Interface mutations in a minibinder against a DUF1877 domain-containing protein

The starting design is a 69-residue minibinder that rests its first and third helices against a DUF1877 domain-containing protein from Gammaproteobacteria. All structures, and every judgment of whether a mutation strengthens, weakens or preserves binding, are computed rather than measured.

Target sequence: MSMSGFFKAFNADQLSAMAEDHSLIDQWIFEEEKYLLETDVENAWHVLAEVLDGDGFHVGEHIEDALSMGCFLVSPEDAAEQAENLANWTHEEIIENLQNLDEGADLYRLDSYKEDEQSLLNEFDKLVKFYSECSKNGFGILHYVA

Starting design: MSAKEEVKVLKRLFRYLANDQYDEVYEYANQVDPEGNFYEEILEDYKALESWIDSWRRRGEGGRGRRRR

Folding the sequences together gives this model.
Amino acid sequence: MSMSGFFKAFNADQLSAMAEDHSLIDQWIFEEEKYLLETDVENAWHVLAEVLDGDGFHVGEHIEDALSMGCFLVSPEDAAEQAENLANWTHEEIIENLQNLDEGADLYRLDSYKEDEQSLLNEFDKLVKFYSECSKNGFGILHYVA
Amino acid sequence: MSAKEEVKVLKRLFRYLANDQYDEVYEYANQVDPEGNFYEEILEDYKALESWIDSWRRRGEGGRGRRRR
């Protein structure tokens, strides 16, 4: 069983509701599918967060008691800022950072991405596109790993 | 297994791991996937996710801005 990083878009009112009532999170992700857009980065969530110096990942409010090991609620304002941050990364910078990671670094599936750098770039491109669409529409984000 | 069921399975396993209940992890993992190597995968998954969350918490006050200069 491998873990993927998921990103689901919600408007500000939906995010506020989930922040006040955590039972809505599982319900709106699985039962009612109230998210407005979605993507995932496959297994790349840990490696991408590291090579991007946290851009797109280390943001938002951590909700500990939802889903498997919590989730992160990202405001529309923070999502727009992260969209800009992500757009400034180049594939060359990402690959340089990936190559500079210690082979022994304790990062999920690191060996796989060092063996297939293009797959990491593909997941990055999906993430940039998703954040750009959220920024254009004024959406925030619920992010989780499962 | 559905995505909802998978999340519930992971939540229970991670709770056991947070409480150092490795026997319970082993038993439940084998009930869920009796023909796989699920126990070792769950240990690796939990370690990675715990480390990632801890990294986020340490960067929480600065996690909203650009990290590159």
């Amino acid at each position: 069983m491998s873990m993927s990083g998921f990103f689901k878009a919600f408007n500000a009112d939906q995010l506020s509701a989930m922040a006040e009532d955590h039972s809505l999170i599982d319900q709106w992700i699985f039962e009612e599918e109230k998210y407005l857009l979605e993507t995932d980065v496959e297994n790349a969530w840990h490696v991408l967060a590291e090579v991007l110096d946290g851009d797109g990942f280390h943001v938002g409010e951590h909700i500990e008691d939802a889903l498997s090991m919590g989730c992160f609620l990202v405001s529309p304002e923070d999502a727009a800022e992260q969209a800009e941050n992500l757009a400034n990364w180049t594939h060359e910078e990402i690959i340089e950072n990936l190559q500079n990671l210690d082979e022994g670094a304790d990062l999920y599936r690191l060996d796989s991405y060092k063996e297939d750098e293009q797959s990491l770039l593909n997941e990055f491109d999906k993430l940039v596109k998703f954040y750009s669409e959220c920024s254009k529409n004024g959406f925030g984000i619920l992010h989780y790993v499962a | 297994m559905s995505a909802k069921e998978e999340v519930k399975v992971l939540k229970r396993l991670f709770r056991y791991l947070a409480n150092d209940q490795y026997d319970e992890v082993y038993e439940y993992a084998n009930q869920v996937d009796p023909e796989g190597n699920f126990y070792e995968e769950i240990l690796e998954d939990y370690k990675a996710l715990e480390s990632w969350i801890d990294s986020w918490r340490r960067r929480g006050e600065g996690g909203r801005g650009r990290r590159r200069r």

Binder helix 1 lays V7, L10 and F14 over a surface that includes target M1, M3, F30 and L67 to M69. On binder helix 3, L49 meets target M3, W45, M69 and V145, while W52 and W56 occupy an aromatic, histidine-rich patch. Salt bridges flank these contacts. Each variant is built on the best design so far, called the template, and compared with it. Residues belong to the binder unless identified as the target's.

1. D45P+K47G+G65Y gives a large predicted loss. In the template, D45 lies against target M3 and hydrogen-bonds to target Y108, K47 pairs with target D106, and loop residue G65 only grazes the target. The variant cannot be placed reliably. Proline and glycine may destabilize helix 3 as well as remove these interactions, but no mutation is tested alone.

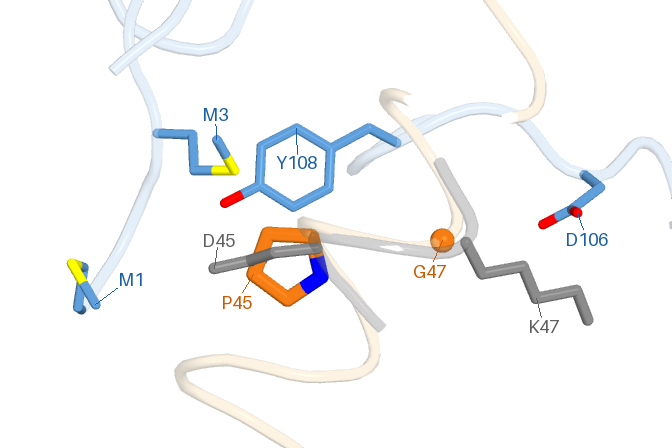
D45P and K47G near target M1, M3, D106 and Y108, with old side chains gray, new ones orange and target residues blue. Dashes in these pictures mark polar contacts in a single prediction; the text counts only contacts that most of the models share.

2. W52Y+W56Y gives a large predicted gain and becomes the template. Y52 keeps the tryptophan's contacts with target W45, H46 and F57, exchanges target F72 for A49 and V145, and hydrogen-bonds to target H143. Y56 retains target H58, H62 and F72, adding target V59 and a hydrogen bond to the backbone of target G60. Smaller rings with hydroxyl groups appear to suit this partly polar patch, though the two contributions cannot be separated.

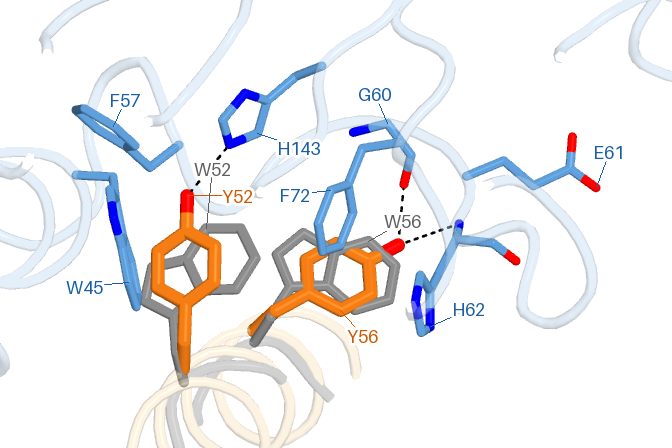
W52Y and W56Y with target W45, F57, G60, H62, F72 and H143.

3. With K11W, predicted affinity is lower. Both lysine and tryptophan rest on target S68 from helix 1, so the contacts do not explain the loss. The bulky indole may be harder to accommodate beside this target loop.

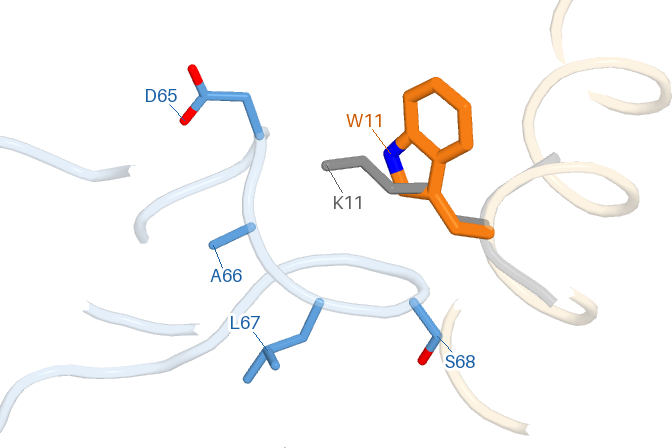
K11W beside target D65, A66, L67 and S68.

4. Y46T makes predicted affinity much lower. Y46, on helix 3, lies against target M69, and the threonine variant has no dependable modelled placement. A short, β-branched side chain probably cannot replace the ring's contact with methionine, and it is also less suited to a helix.

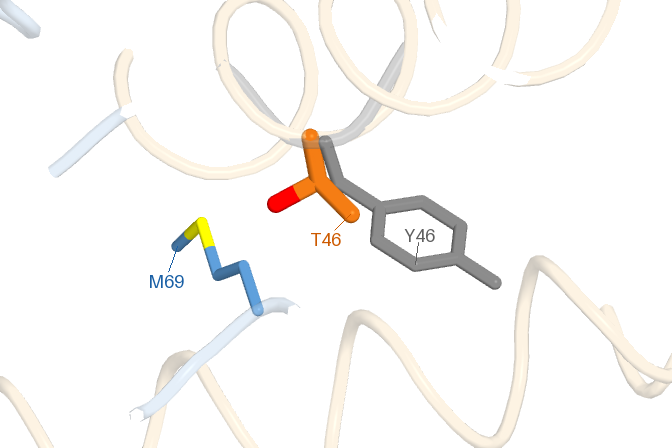
Y46T beside target M69.

5. E6H produces a predicted gain and is carried forward. The helix 1 glutamate has no persistent partner, whereas histidine touches target M1 and A146, the two ends of the target chain. Contacts also appear between binder M1 and target M1, and between L10 and target M3. A largely neutral ring plausibly fits these nonpolar side chains better than a carboxylate does.

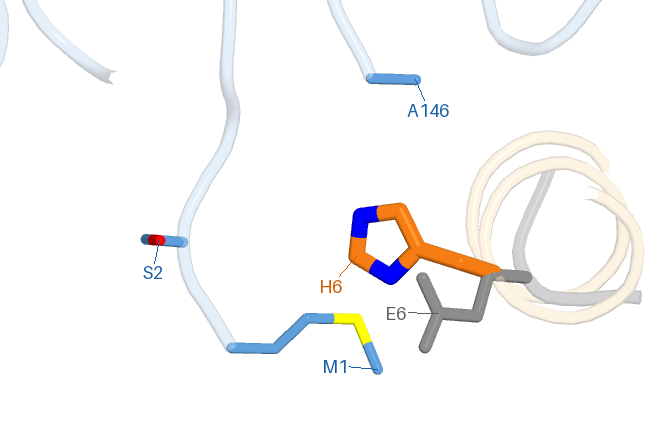
E6H with target M1, S2 and A146.

6. K4H+F38L+I53Y leaves predicted affinity about the same, and the template stands. H4 keeps target F30 but loses the lysine's salt bridge to target E31. On helix 3, L38 meets target M1 as phenylalanine does. Y53 keeps target H62 and M69, adding target F72 and a hydrogen bond to the backbone of target G70. Elsewhere, V9 reaches target M1 and Y52 reaches target H58, while E44 approaches the similarly charged target D106. Favorable and unfavorable changes may cancel.

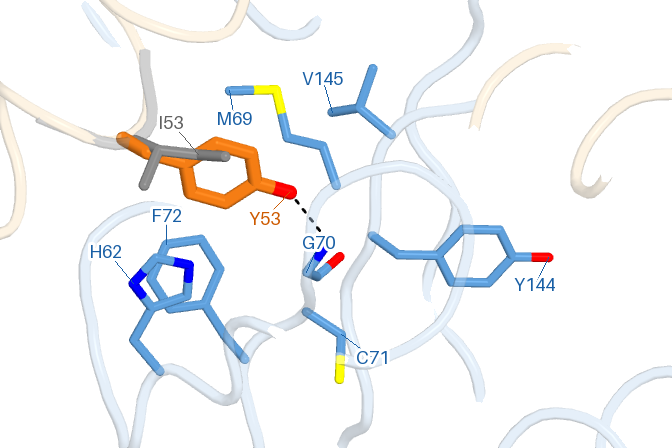
I53Y with target H62, M69, G70 and F72.

7. Y52F+R59N is roughly neutral for predicted affinity and is not retained. F52 loses the hydrogen bond to target H143 and trades target V145 for F72, but stays against target W45, H46, A49 and F57. N59 gives up the arginine's contacts with target D53 and hydrogen-bonds to target H58. The ring at position 52 may matter more than its hydroxyl, unless N59 compensates.

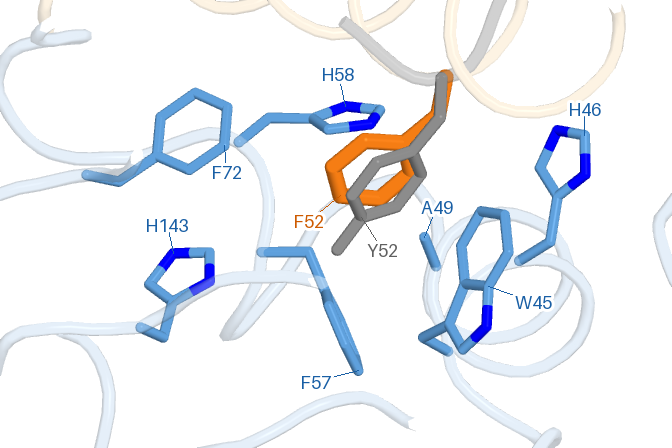
Y52F among target W45, H46, A49, F57, F72 and H143.

8. With F38L+R57Y+R59L, predicted affinity is higher, and all three helix 3 mutations enter the template. L38 preserves the contact with target M1. Y57 replaces a salt bridge to target E64 with packing and a hydrogen bond at target H62. L59 releases target D53 but stays on target H58, which Y52 now also touches. Uncharged side chains may suit these target histidines better than arginines do, although no single mutation can be credited.

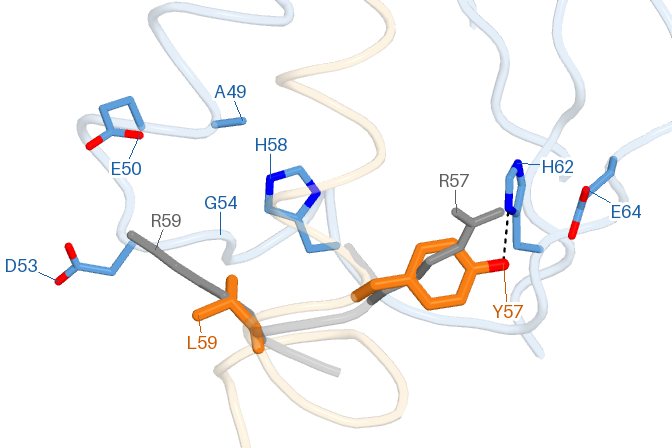
R57Y and R59L with target D53, H58, H62 and E64.

9. L49W+Y52Q results in a large predicted loss. In the middle of helix 3, W49 keeps target M69 and V145 but loses the leucine's contacts with target M3 and W45. Of the tyrosine's broad set of partners, Q52 retains only target W45. F14 also separates from target S68, and Y46 and I53 from target M69, although S51 gains a hydrogen bond to target H46. Extra bulk at 49, the missing ring at 52, or both probably disrupt the central packing.

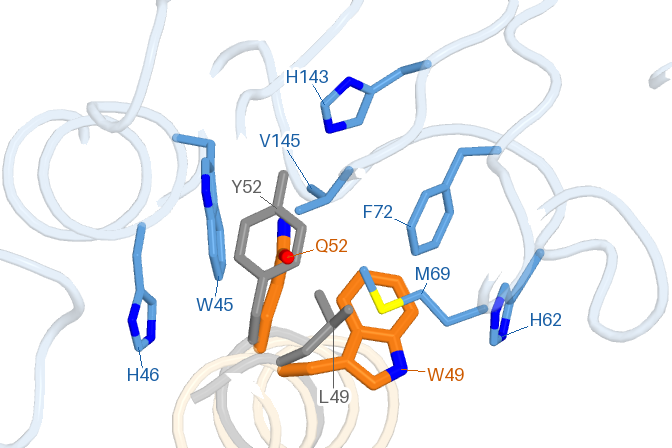
L49W and Y52Q with target W45, H46, M69, H143 and V145.

10. G63T leaves predicted affinity essentially unchanged and is not adopted. This glycine, in the loop after helix 3, only brushes target H58 and V59. Threonine makes no lasting contact, consistent with a peripheral position.

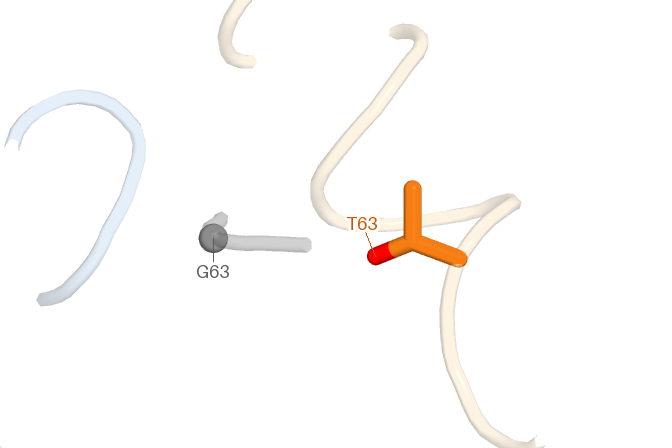
G63T, with the old binder overlaid on the new pose and no target residue near enough to draw.

11. K11S shows neither a clear predicted gain nor a loss, so lysine stays. Serine keeps the contact with target S68 and hydrogen-bonds to the backbone of target L67, while R68 in the binder's tail pairs with target E93. Together with K11W, this suggests that position 11 accepts a small or flexible polar side chain more readily than a large ring.

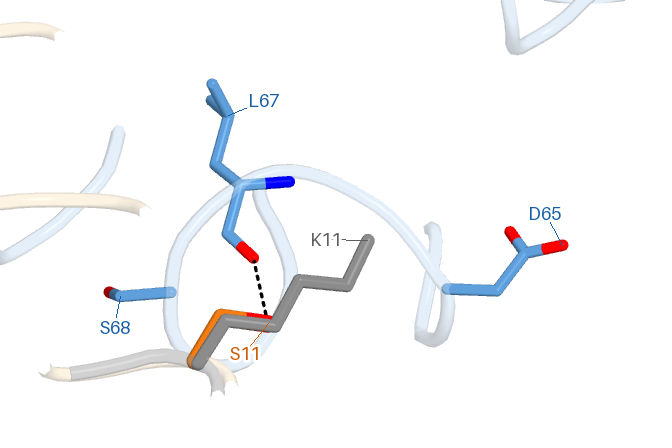
K11S beside target D65, L67 and S68.

12. For F14Y+E41P+Y57A, predicted affinity is much lower. Y14 meets target M3, S68 and M69 just as phenylalanine does. P41 loses the glutamate's hydrogen bond to the backbone of target M1, A57 no longer reaches target H62, and S55 leaves target H58. These losses and a proline within helix 3 are plausible causes, but a cost from the new hydroxyl at 14 cannot be excluded.

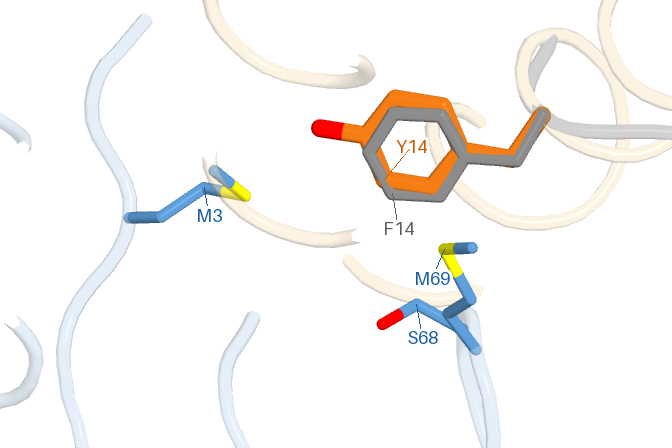
F14Y with target M3, S68 and M69.

13. Y52W+R64Y brings a large predicted loss. W52 gains target F72 but loses target A49 and H58 and the hydrogen bond to target H143. In the loop, Y64 settles on target H58 and V59, where arginine makes only marginal contact. The binder shifts, R69 reaches target W89, and Y56 loses a hydrogen bond to the backbone of target H62. The result agrees with variant 2 in suggesting a smaller ring at 52, though Y64 could also drive the shift.

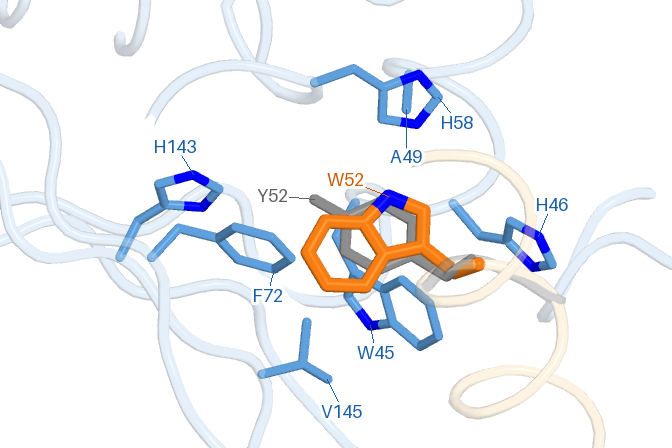
Y52W among target W45, H46, A49, H58, F72, H143 and V145.

14. L49M has little effect on predicted affinity, and leucine is kept. Both side chains contact target M3, W45, M69 and V145. Flexible and similar in size, methionine appears to fill this hydrophobic site equally well.

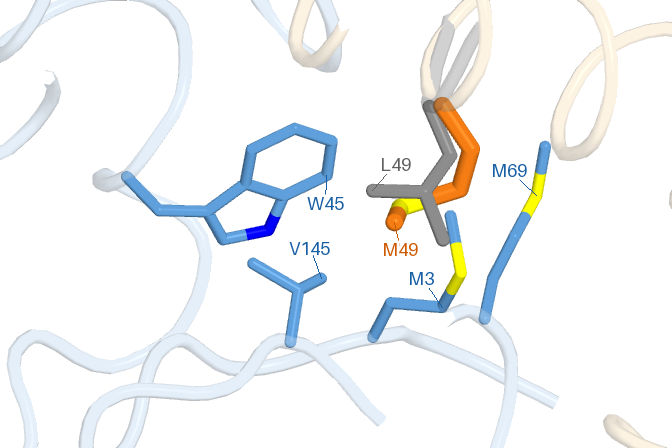
L49M with target M3, W45, M69 and V145.

15. With K4Y, predicted affinity holds about level, and the template is unchanged. Tyrosine stays against target F30 but loses target E31 and its salt bridge. As the variant containing K4H also suggests, this charge pair seems dispensable when a ring takes the lysine's place.

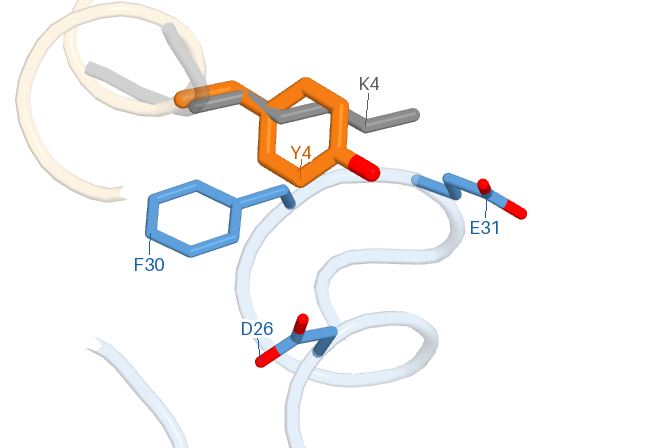
K4Y near target D26, F30 and E31.

16. G65S makes no appreciable difference to predicted affinity and is not kept. The loop glycine only skims target D55, and serine finds no stable partner, so the position probably contributes little.

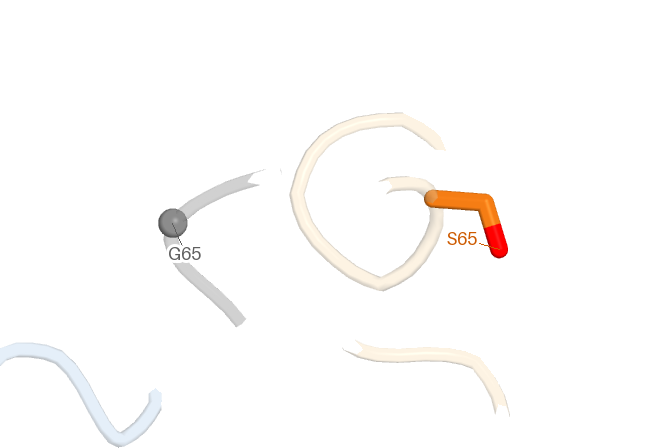
G65S, with the old binder superimposed on the new pose and no target residue within drawing range.

The best design is variant 8, which carries E6H+F38L+W52Y+W56Y+R57Y+R59L relative to the start. Its predicted affinity is much higher than that of the starting design, and its interface is modelled with confidence.

Final design: MSAKEHVKVLKRLFRYLANDQYDEVYEYANQVDPEGNLYEEILEDYKALESYIDSYYRLGEGGRGRRRR

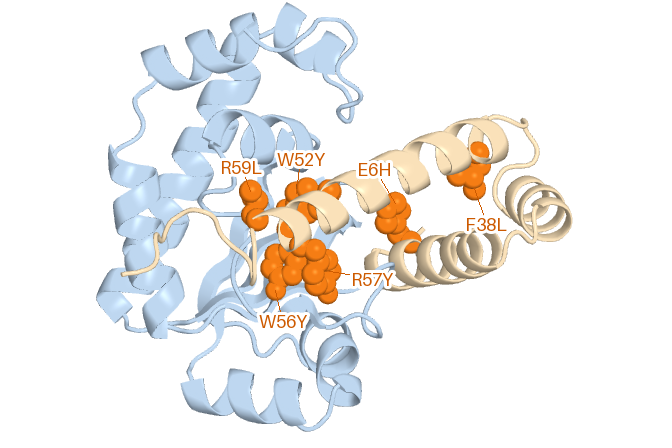
The final complex, with the target pale blue, the binder pale orange and side chains that differ from the start as orange spheres.

The predictions favor a binder whose third helix covers the target's methionines, aromatic rings and histidines with mostly uncharged side chains. Position 46 prefers tyrosine to threonine against target M69, and position 49 takes leucine or methionine. Position 52 is best served by a single aromatic ring, tyrosine or phenylalanine, beside target W45 and H46. Tyrosines at 56 and 57 combine packing with hydrogen bonds around target G60 and H62, and leucine at 59 covers target H58, although the evidence for 52, 56, 57 and 59 comes from combined mutations. On helix 1, histidine is favored over glutamate at 6, against target M1 and A146, while V7, L10 and F14 supply nonpolar contact.

Positions 4 and 38 and the loop glycines appear to allow some variation. The predictions argue against tryptophan at 11 and, less directly, against proline or glycine within helix 3, tryptophan at 49 or 52, and loss of the ring at 52.